Student: Here is the target, a DUF99 family protein from Ignisphaera aggregans: MSRAIAFGCSEVKPKIHVVAFAPSSPHRLVDLARAAYSFNFVDGFIVVKPVSLAAQIGVPEVFKIAYKYGRSFYILANLRELKEILNIDTIVFILQNRKEVQDFSEVVKNTVMNSIAIIVQAGETTINKDDLSLGIVARICEMSDLFSPNPVAEVTAALMKLLKILSSFR

And here is the starting design, a minibinder of 76 residues: MSKKRKELEKEIEDKLKDEELKKEFKEIAKEIKEKGFTEETFNKLLSFLDKALDKGEDGDFAILIAALSIEMEANN

Here is the predicted structure of the unmutated complex.
Amino acid sequence: MSRAIAFGCSEVKPKIHVVAFAPSSPHRLVDLARAAYSFNFVDGFIVVKPVSLAAQIGVPEVFKIAYKYGRSFYILANLRELKEILNIDTIVFILQNRKEVQDFSEVVKNTVMNSIAIIVQAGETTINKDDLSLGIVARICEMSDLFSPNPVAEVTAALMKLLKILSSFR
Amino acid sequence: MSKKRKELEKEIEDKLKDEELKKEFKEIAKEIKEKGFTEETFNKLLSFLDKALDKGEDGDFAILIAALSIEMEANN
Repeated sequence: MSRAIAFGCSEVKPKIHVVAFAPSSPHRLVDLARAAYSFNFVDGFIVVKPVSLAAQIGVPEVFKIAYKYGRSFYILANLRELKEILNIDTIVFILQNRKEVQDFSEVVKNTVMNSIAIIVQAGETTINKDDLSLGIVARICEMSDLFSPNPVAEVTAALMKLLKILSSFR
Repeated sequence: MSKKRKELEKEIEDKLKDEELKKEFKEIAKEIKEKGFTEETFNKLLSFLDKALDKGEDGDFAILIAALSIEMEANN
């Protein structure tokens, strides 16, 4: 028997957050938010270290979207604040170019959690080694690792995987 | 198949500019209709999303695939 039951407590799903790390493009940031908010089980969309036009233009636009749909939006200075301010107990980094890491679905099924932050690199800035120690590195095995993956695709695929997992608890 | 699912499938087909991608999507949609939204067909749809974005589709396409997946899962 898998540990899919451990993913969520028996009567309550974990709080699920999507995190965009260091976006620089306002268009990319807005697309990430729209993808995340397409799934009604997503409890929040979080931006960490937005830079340049993503901060100036993208963040206000995501705020308008979140307000319109009654959804939660957070802006954080660094990845440590996911734990320190938001009390998220499980952090999963989606890094498609990492070899010999677990598939995202297996990580989720085998990890006991009350809350999760699913992190994608949303710009050119990579997540440093110290920050990676905050959580688990995973990949989505069905997706390519040949080039820098499109982070909108990573969010969509991760949430589609979660949709299937959550639906199996009927 | 629901009316909403049919509308989403057509919108996805109409957005795809590459004729090979259109054929592939139609084959995946047919397979889902025949076999259901199983782990196998789900994984094919995921791989298709990755391929389409690599060939130049945008975030709007990803959102359409998300919407389709949600609809297919809801309809058992």

Where do they meet?

Tutor: Mostly on target helices. The target offers a largely nonpolar patch of F39, A153, T156, A157, M160 and L163, bordered by charged R34, E142, K161 and K164. The binder covers it with helix 3, using F42, L45, L46, L49 and L53, and with helix 4, using I65, A66, S69, I70 and E73. All structures here, and all verdicts on binding, are computed rather than measured. Each mutant is made from the template, meaning the best design so far.

Student: What does S47->E/A66->D do to the binder?

Tutor: Computed binding goes down sharply. In the template, S47 on helix 3 hydrogen-bonds to the backbone of target E142, and A66 on helix 4 rests against target F39. The mutant cannot be placed reliably. One new carboxylate would lie near an acid and the other against an aromatic ring, so either could be responsible.

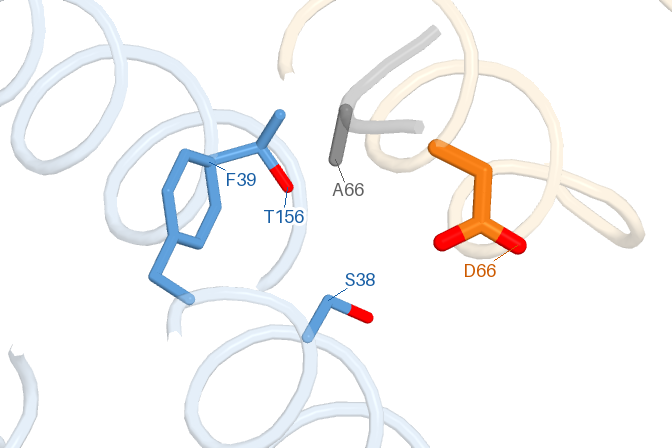
A66->D laid onto the template's pose near target S38, F39 and T156, with the old side chain gray, the new one orange and target residues blue. Each close-up shows one of several predicted models, with close polar atoms joined by dashes; the description keeps to bonds found in a majority of the models.

Student: And F42->R/L49->D?

Tutor: The calculation strongly disfavors it. On helix 3, F42 lies against target M160, K161 and K164, and L49 against target T156. No dependable binding mode emerges, possibly because arginine meets two lysines or because aspartate buries a charge.

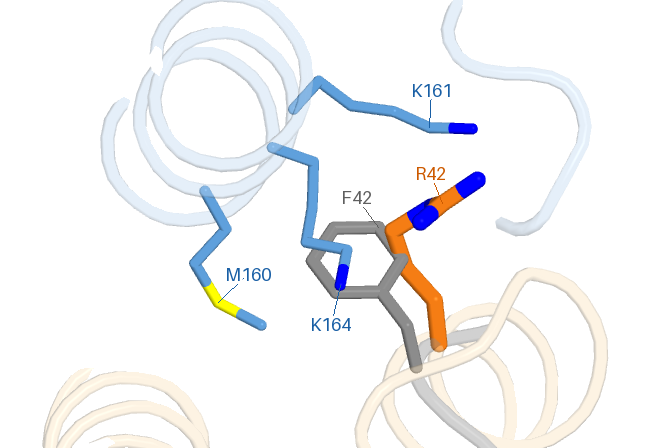
F42->R laid onto the template's pose, with target M160, K161 and K164.

Student: What about E73->F?

Tutor: The modelled interaction gets weaker. Phenylalanine on helix 4 still touches target L163, K164 and S167, but gives up glutamate's salt bridge to K164 and hydrogen bond to S167. Binder F37 also loses its backbone hydrogen bond to that lysine. A new salt bridge to it from binder E39 apparently fails to compensate.

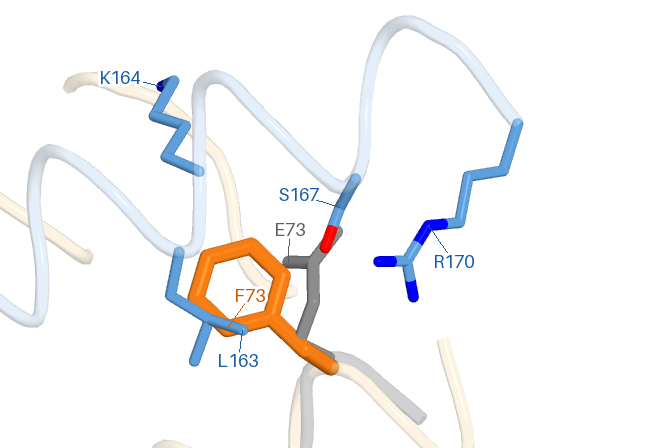
E73->F with target L163, K164, S167 and R170.

Student: How does I70->D/E73->L fare?

Tutor: It is predicted to diminish binding greatly. The template's I70 leans on target F39, a poor partner for aspartate, and leucine cannot make the polar bonds of binder E73. Both edits may contribute, but the mutant's position is too uncertain to tell.

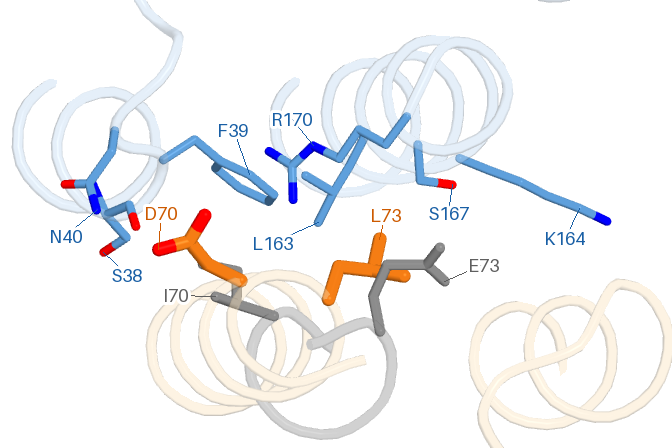
I70->D/E73->L with target residues including F39, L163, K164 and S167.

Student: What happens with F42->D alone?

Tutor: Computed binding drops steeply, and no trustworthy complex results. Losing the ring's contact with target M160, K161 and K164 may cost more than a short acid gains from nearby lysines.

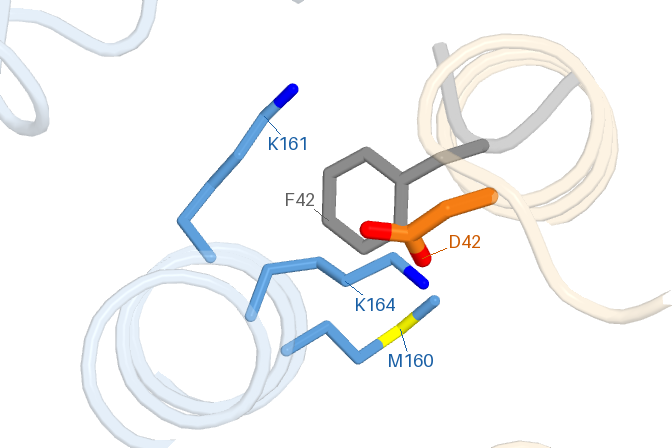
F42->D with target M160, K161 and K164.

Student: And F42->R/N76->V?

Tutor: It is heavily disfavored by the calculation, again without a settled pose. N76, at the binder's tail, has no lasting contact with the target. Suspicion therefore falls on arginine beside the target's lysines, though that edit is not isolated.

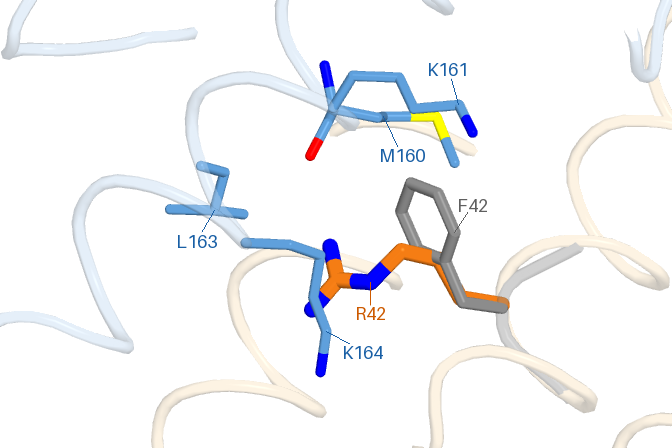
F42->R laid onto the template's pose, with target M160, K161, L163 and K164.

Student: What does F42->E give?

Tutor: The modelled interaction gets much stronger, and this mutant becomes the template. Glutamate keeps contact with target M160 and K164. Binder F37 now rests on target K164 and binder I70 on target S38, while binder N43 loses its hydrogen bond to target E142. Being one methylene longer than aspartate may let glutamate pack while keeping its charge exposed near the lysines. The contacts don't explain why it so far outdoes phenylalanine.

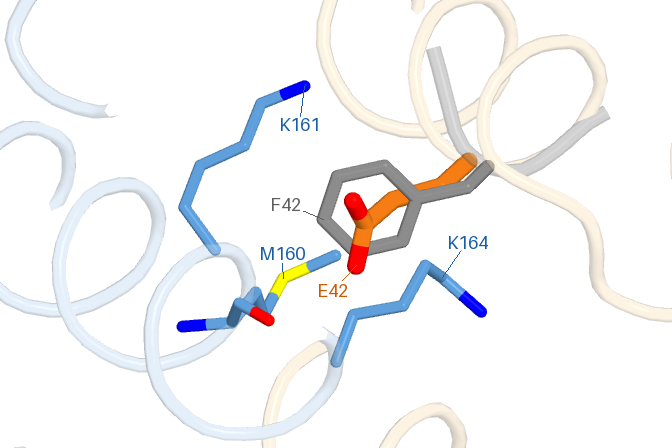
F42->E with target M160, K161 and K164.

Student: What about L46->H/L49->G?

Tutor: Computed binding falls a long way. In the template, L46 covers target A157, M160 and K161, and L49 meets target T156. The mutant has no reliable placement. Histidine brings polarity and glycine removes a side chain, which plausibly undermines the nonpolar face of helix 3.

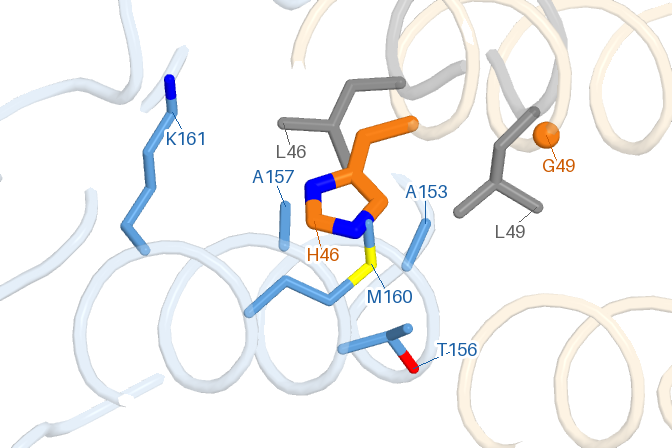
L46->H/L49->G laid onto the template's pose, with target A153, T156, A157, M160 and K161.

Student: And N43->S/D50->G?

Tutor: The pair is predicted to boost binding, and both edits join the template. On helix 3, S43 hydrogen-bonds to target E142, whereas N43 bonded to target K161. G50 gives up aspartate's bond to the backbone of target S144 and only grazes target M143 and L146. Binder L46, D54 and I65 gain contacts with target E142, L146 and M160, respectively. Smaller side chains may let the helix settle closer, but neither edit can be credited alone.

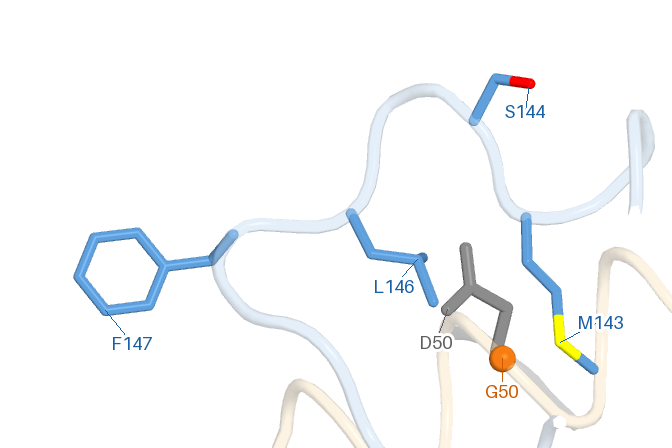
D50->G with target M143, S144, L146 and F147.

Student: How does E42->G turn out?

Tutor: Computed binding goes down. Glutamate touches target M160 and K164, while glycine makes no persistent contact. Glycine's flexibility may also loosen helix 3.

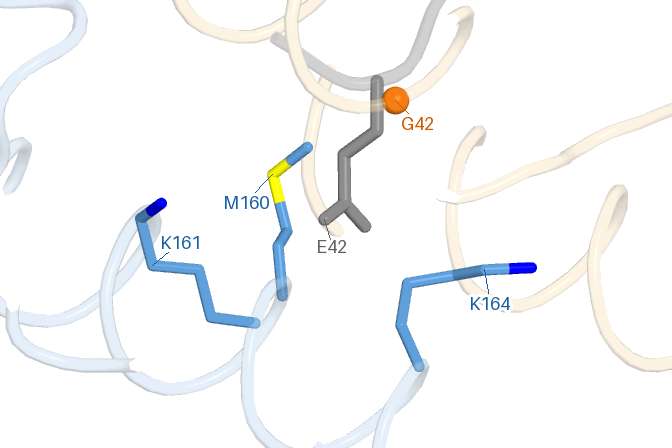
E42->G with target M160, K161 and K164.

Student: What does F37->Y/L46->I do?

Tutor: The calculation favors it, so it becomes the template. In the binder's loop, Y37 keeps both the backbone hydrogen bond and the packing with target K164. I46 touches target E142, A157, M160 and K161, just as leucine does. The differences lie elsewhere: binder L49, L53 and I70 pick up target A153, V152 and L163, respectively, while binder E42 leaves target M160. That suggests a better overall fit, due to either edit or both.

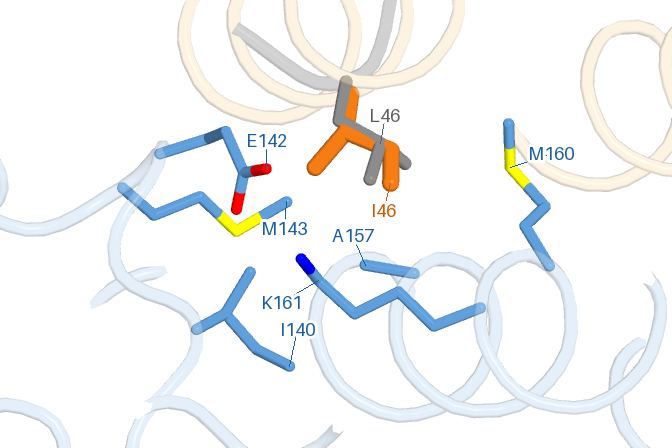
L46->I with target I140, E142, M143, A157, M160 and K161.

Student: And K51->A?

Tutor: Predicted binding is essentially unchanged, and the template stays. Lysine and alanine at this helix 3 position both merely brush target L146, so there seems little to lose.

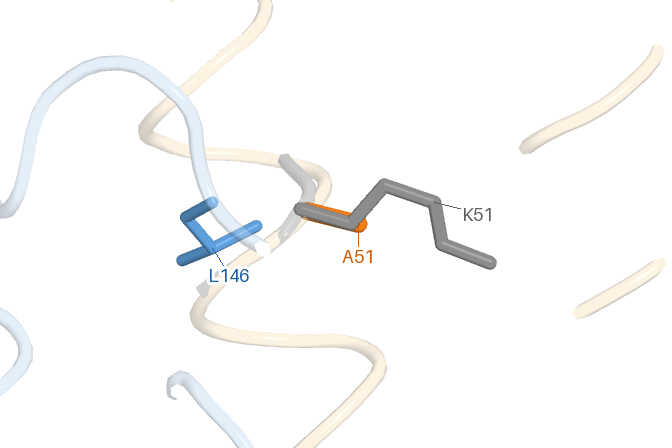
K51->A with target L146.

Student: What about K26->E/S43->N?

Tutor: The modelled interaction holds level, and neither edit is kept. Position 26, on helix 2, makes no regular contact either way. N43 keeps serine's hydrogen bond to target E142 and adds one to target K161. Binder S47 also engages E142, but binder L49 loses target M143. Extra hydrogen bonds need not bring a net gain.

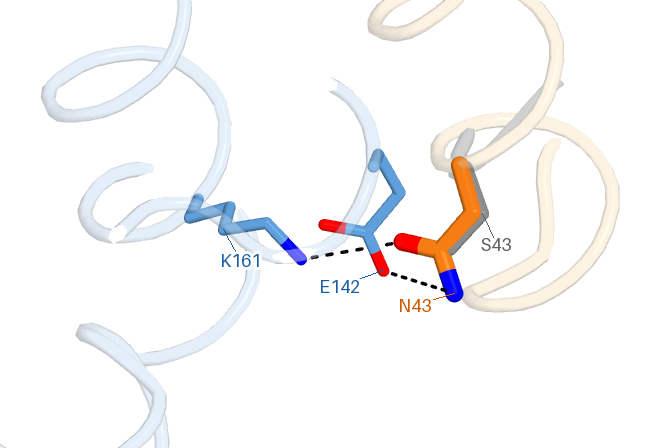
S43->N with target E142 and K161.

Student: How does E39->K/E73->D fare?

Tutor: Computed binding stays about the same, so the template stands. Binder E39, on helix 3, has a salt bridge with target K109, and the edit puts two positive charges together there. Binder D73 still touches target L163 and hydrogen-bonds to target S167, but no longer reaches target K164. Both salt bridges thus go at little apparent cost, perhaps because water screens charges at the rim.

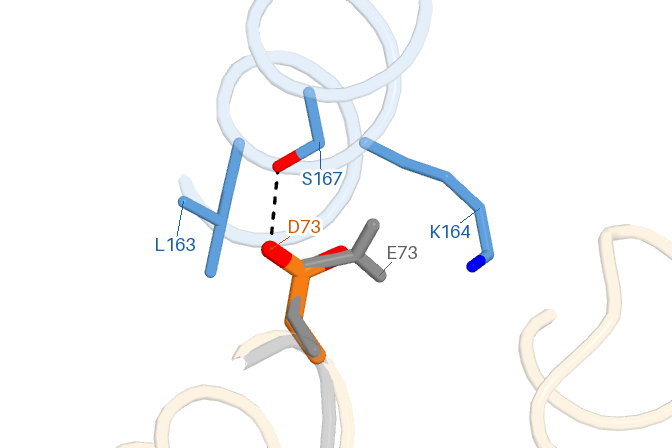
E73->D with target L163, K164 and S167.

Student: And L49->I/S69->F?

Tutor: The modelled interaction gets much weaker. Binder I49 keeps target M143 and A153 but trades T156 for M160. On helix 4, F69 touches target M160 as serine does and adds L163. Meanwhile binder Y37 loses its hold on target K164, and binder E39 its bridge to target K109, although the backbone of binder G59 gains a bond to target D31. The bulky ring or the branched isoleucine may shift the whole binder.

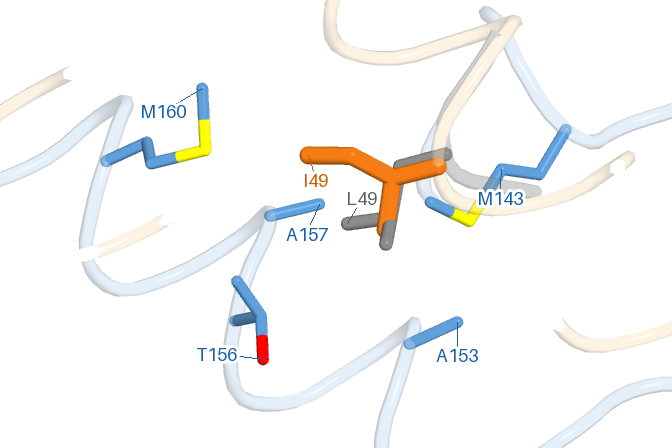
L49->I with target M143, A153, T156, A157 and M160.

Student: What happens with I65->V?

Tutor: The calculation shows no real preference, and the template keeps isoleucine. Valine also reaches target M160 from helix 4, so the extra carbon appears dispensable.

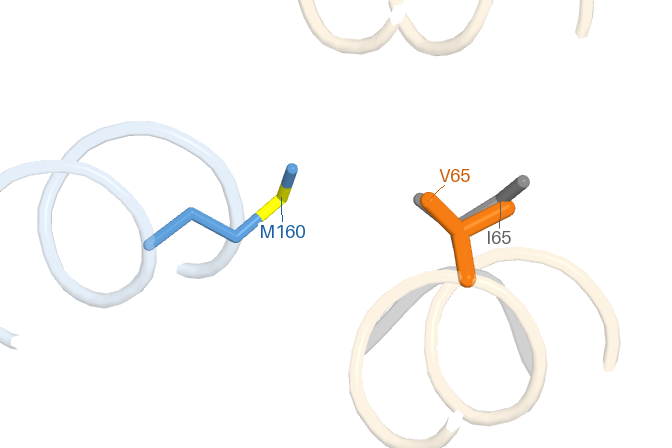
I65->V with target M160.

Student: What about K4->R/E42->A?

Tutor: Computed binding hardly moves, and the template is retained. Position 4, on helix 1, engages the target with neither side chain. A42 touches target K164 as glutamate does. Binder S47 gains target E142, while binder I46 loses target A157 and binder E73 its packing on K164. In this template, a charge at 42 seems unnecessary.

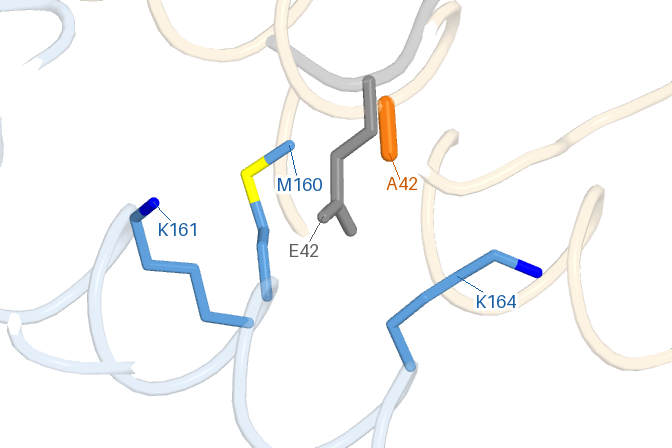
E42->A with target M160, K161 and K164.

Student: And T38->A/L45->R?

Tutor: It is predicted to diminish binding. Binder loop position 38 only skims target K164, before and after. On helix 3, L45 sits against target M160, which arginine scarcely reaches. Binder Y37 loses its hydrogen bond to K164, and binder I70 and E73 lose packing on target L163 and K164, respectively. Putting a charge beside the methionine is the likelier cause, though the edits come together.

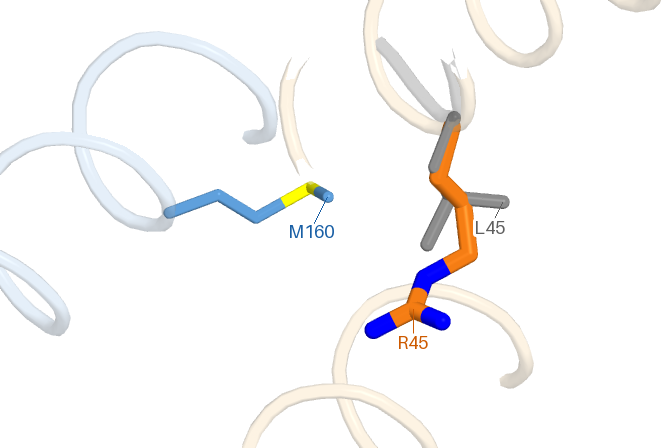
L45->R with target M160.

Student: Which design is best overall?

Tutor: The one carrying F37->Y/F42->E/N43->S/L46->I/D50->G. Its computed binding is far above the starting design's, and its interface is predicted with confidence. Its sequence is: MSKKRKELEKEIEDKLKDEELKKEFKEIAKEIKEKGYTEETESKLISFLGKALDKGEDGDFAILIAALSIEMEANN

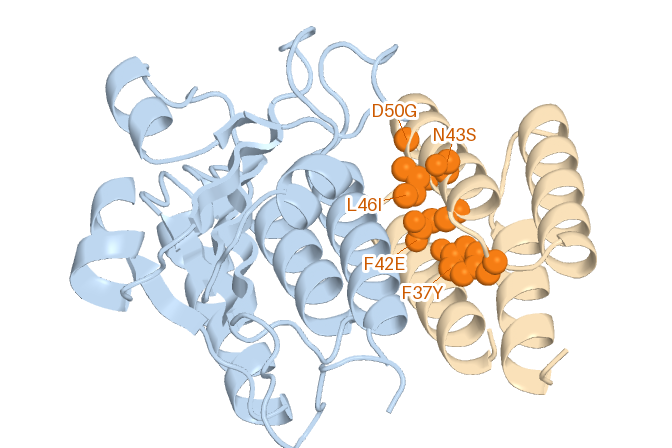
The final complex, with the target pale blue, the binder pale orange and side chains that differ from the start as orange spheres.

Student: So what does this target want from a binder?

Tutor: The predictions favor two helices presenting a nonpolar face to the patch around target M160. Binder L45, I46, L49 and L53 supply aliphatic side chains from helix 3. Helix 4 adds isoleucine or valine at 65, with small A66 and larger I70 against target F39.

At binder position 42, glutamate gives the one large gain traceable to a single edit. Alanine appears to serve as well in a later template, while glycine and especially aspartate are disfavored, as are both mutants containing arginine there. Binder S43 with G50, and Y37 with I46, are favored as pairs. At the rim, the favored designs keep the backbone bond from binder position 37 to target K164, and an acid at binder position 73 that hydrogen-bonds to target S167. Individual salt bridges look less important.

The predictions argue against phenylalanine at binder position 73. On the less certain evidence of paired edits, they also argue against charges at 45, 49, 66 or 70, histidine at 46 with glycine at 49, and a bulky ring at 69 with isoleucine at 49.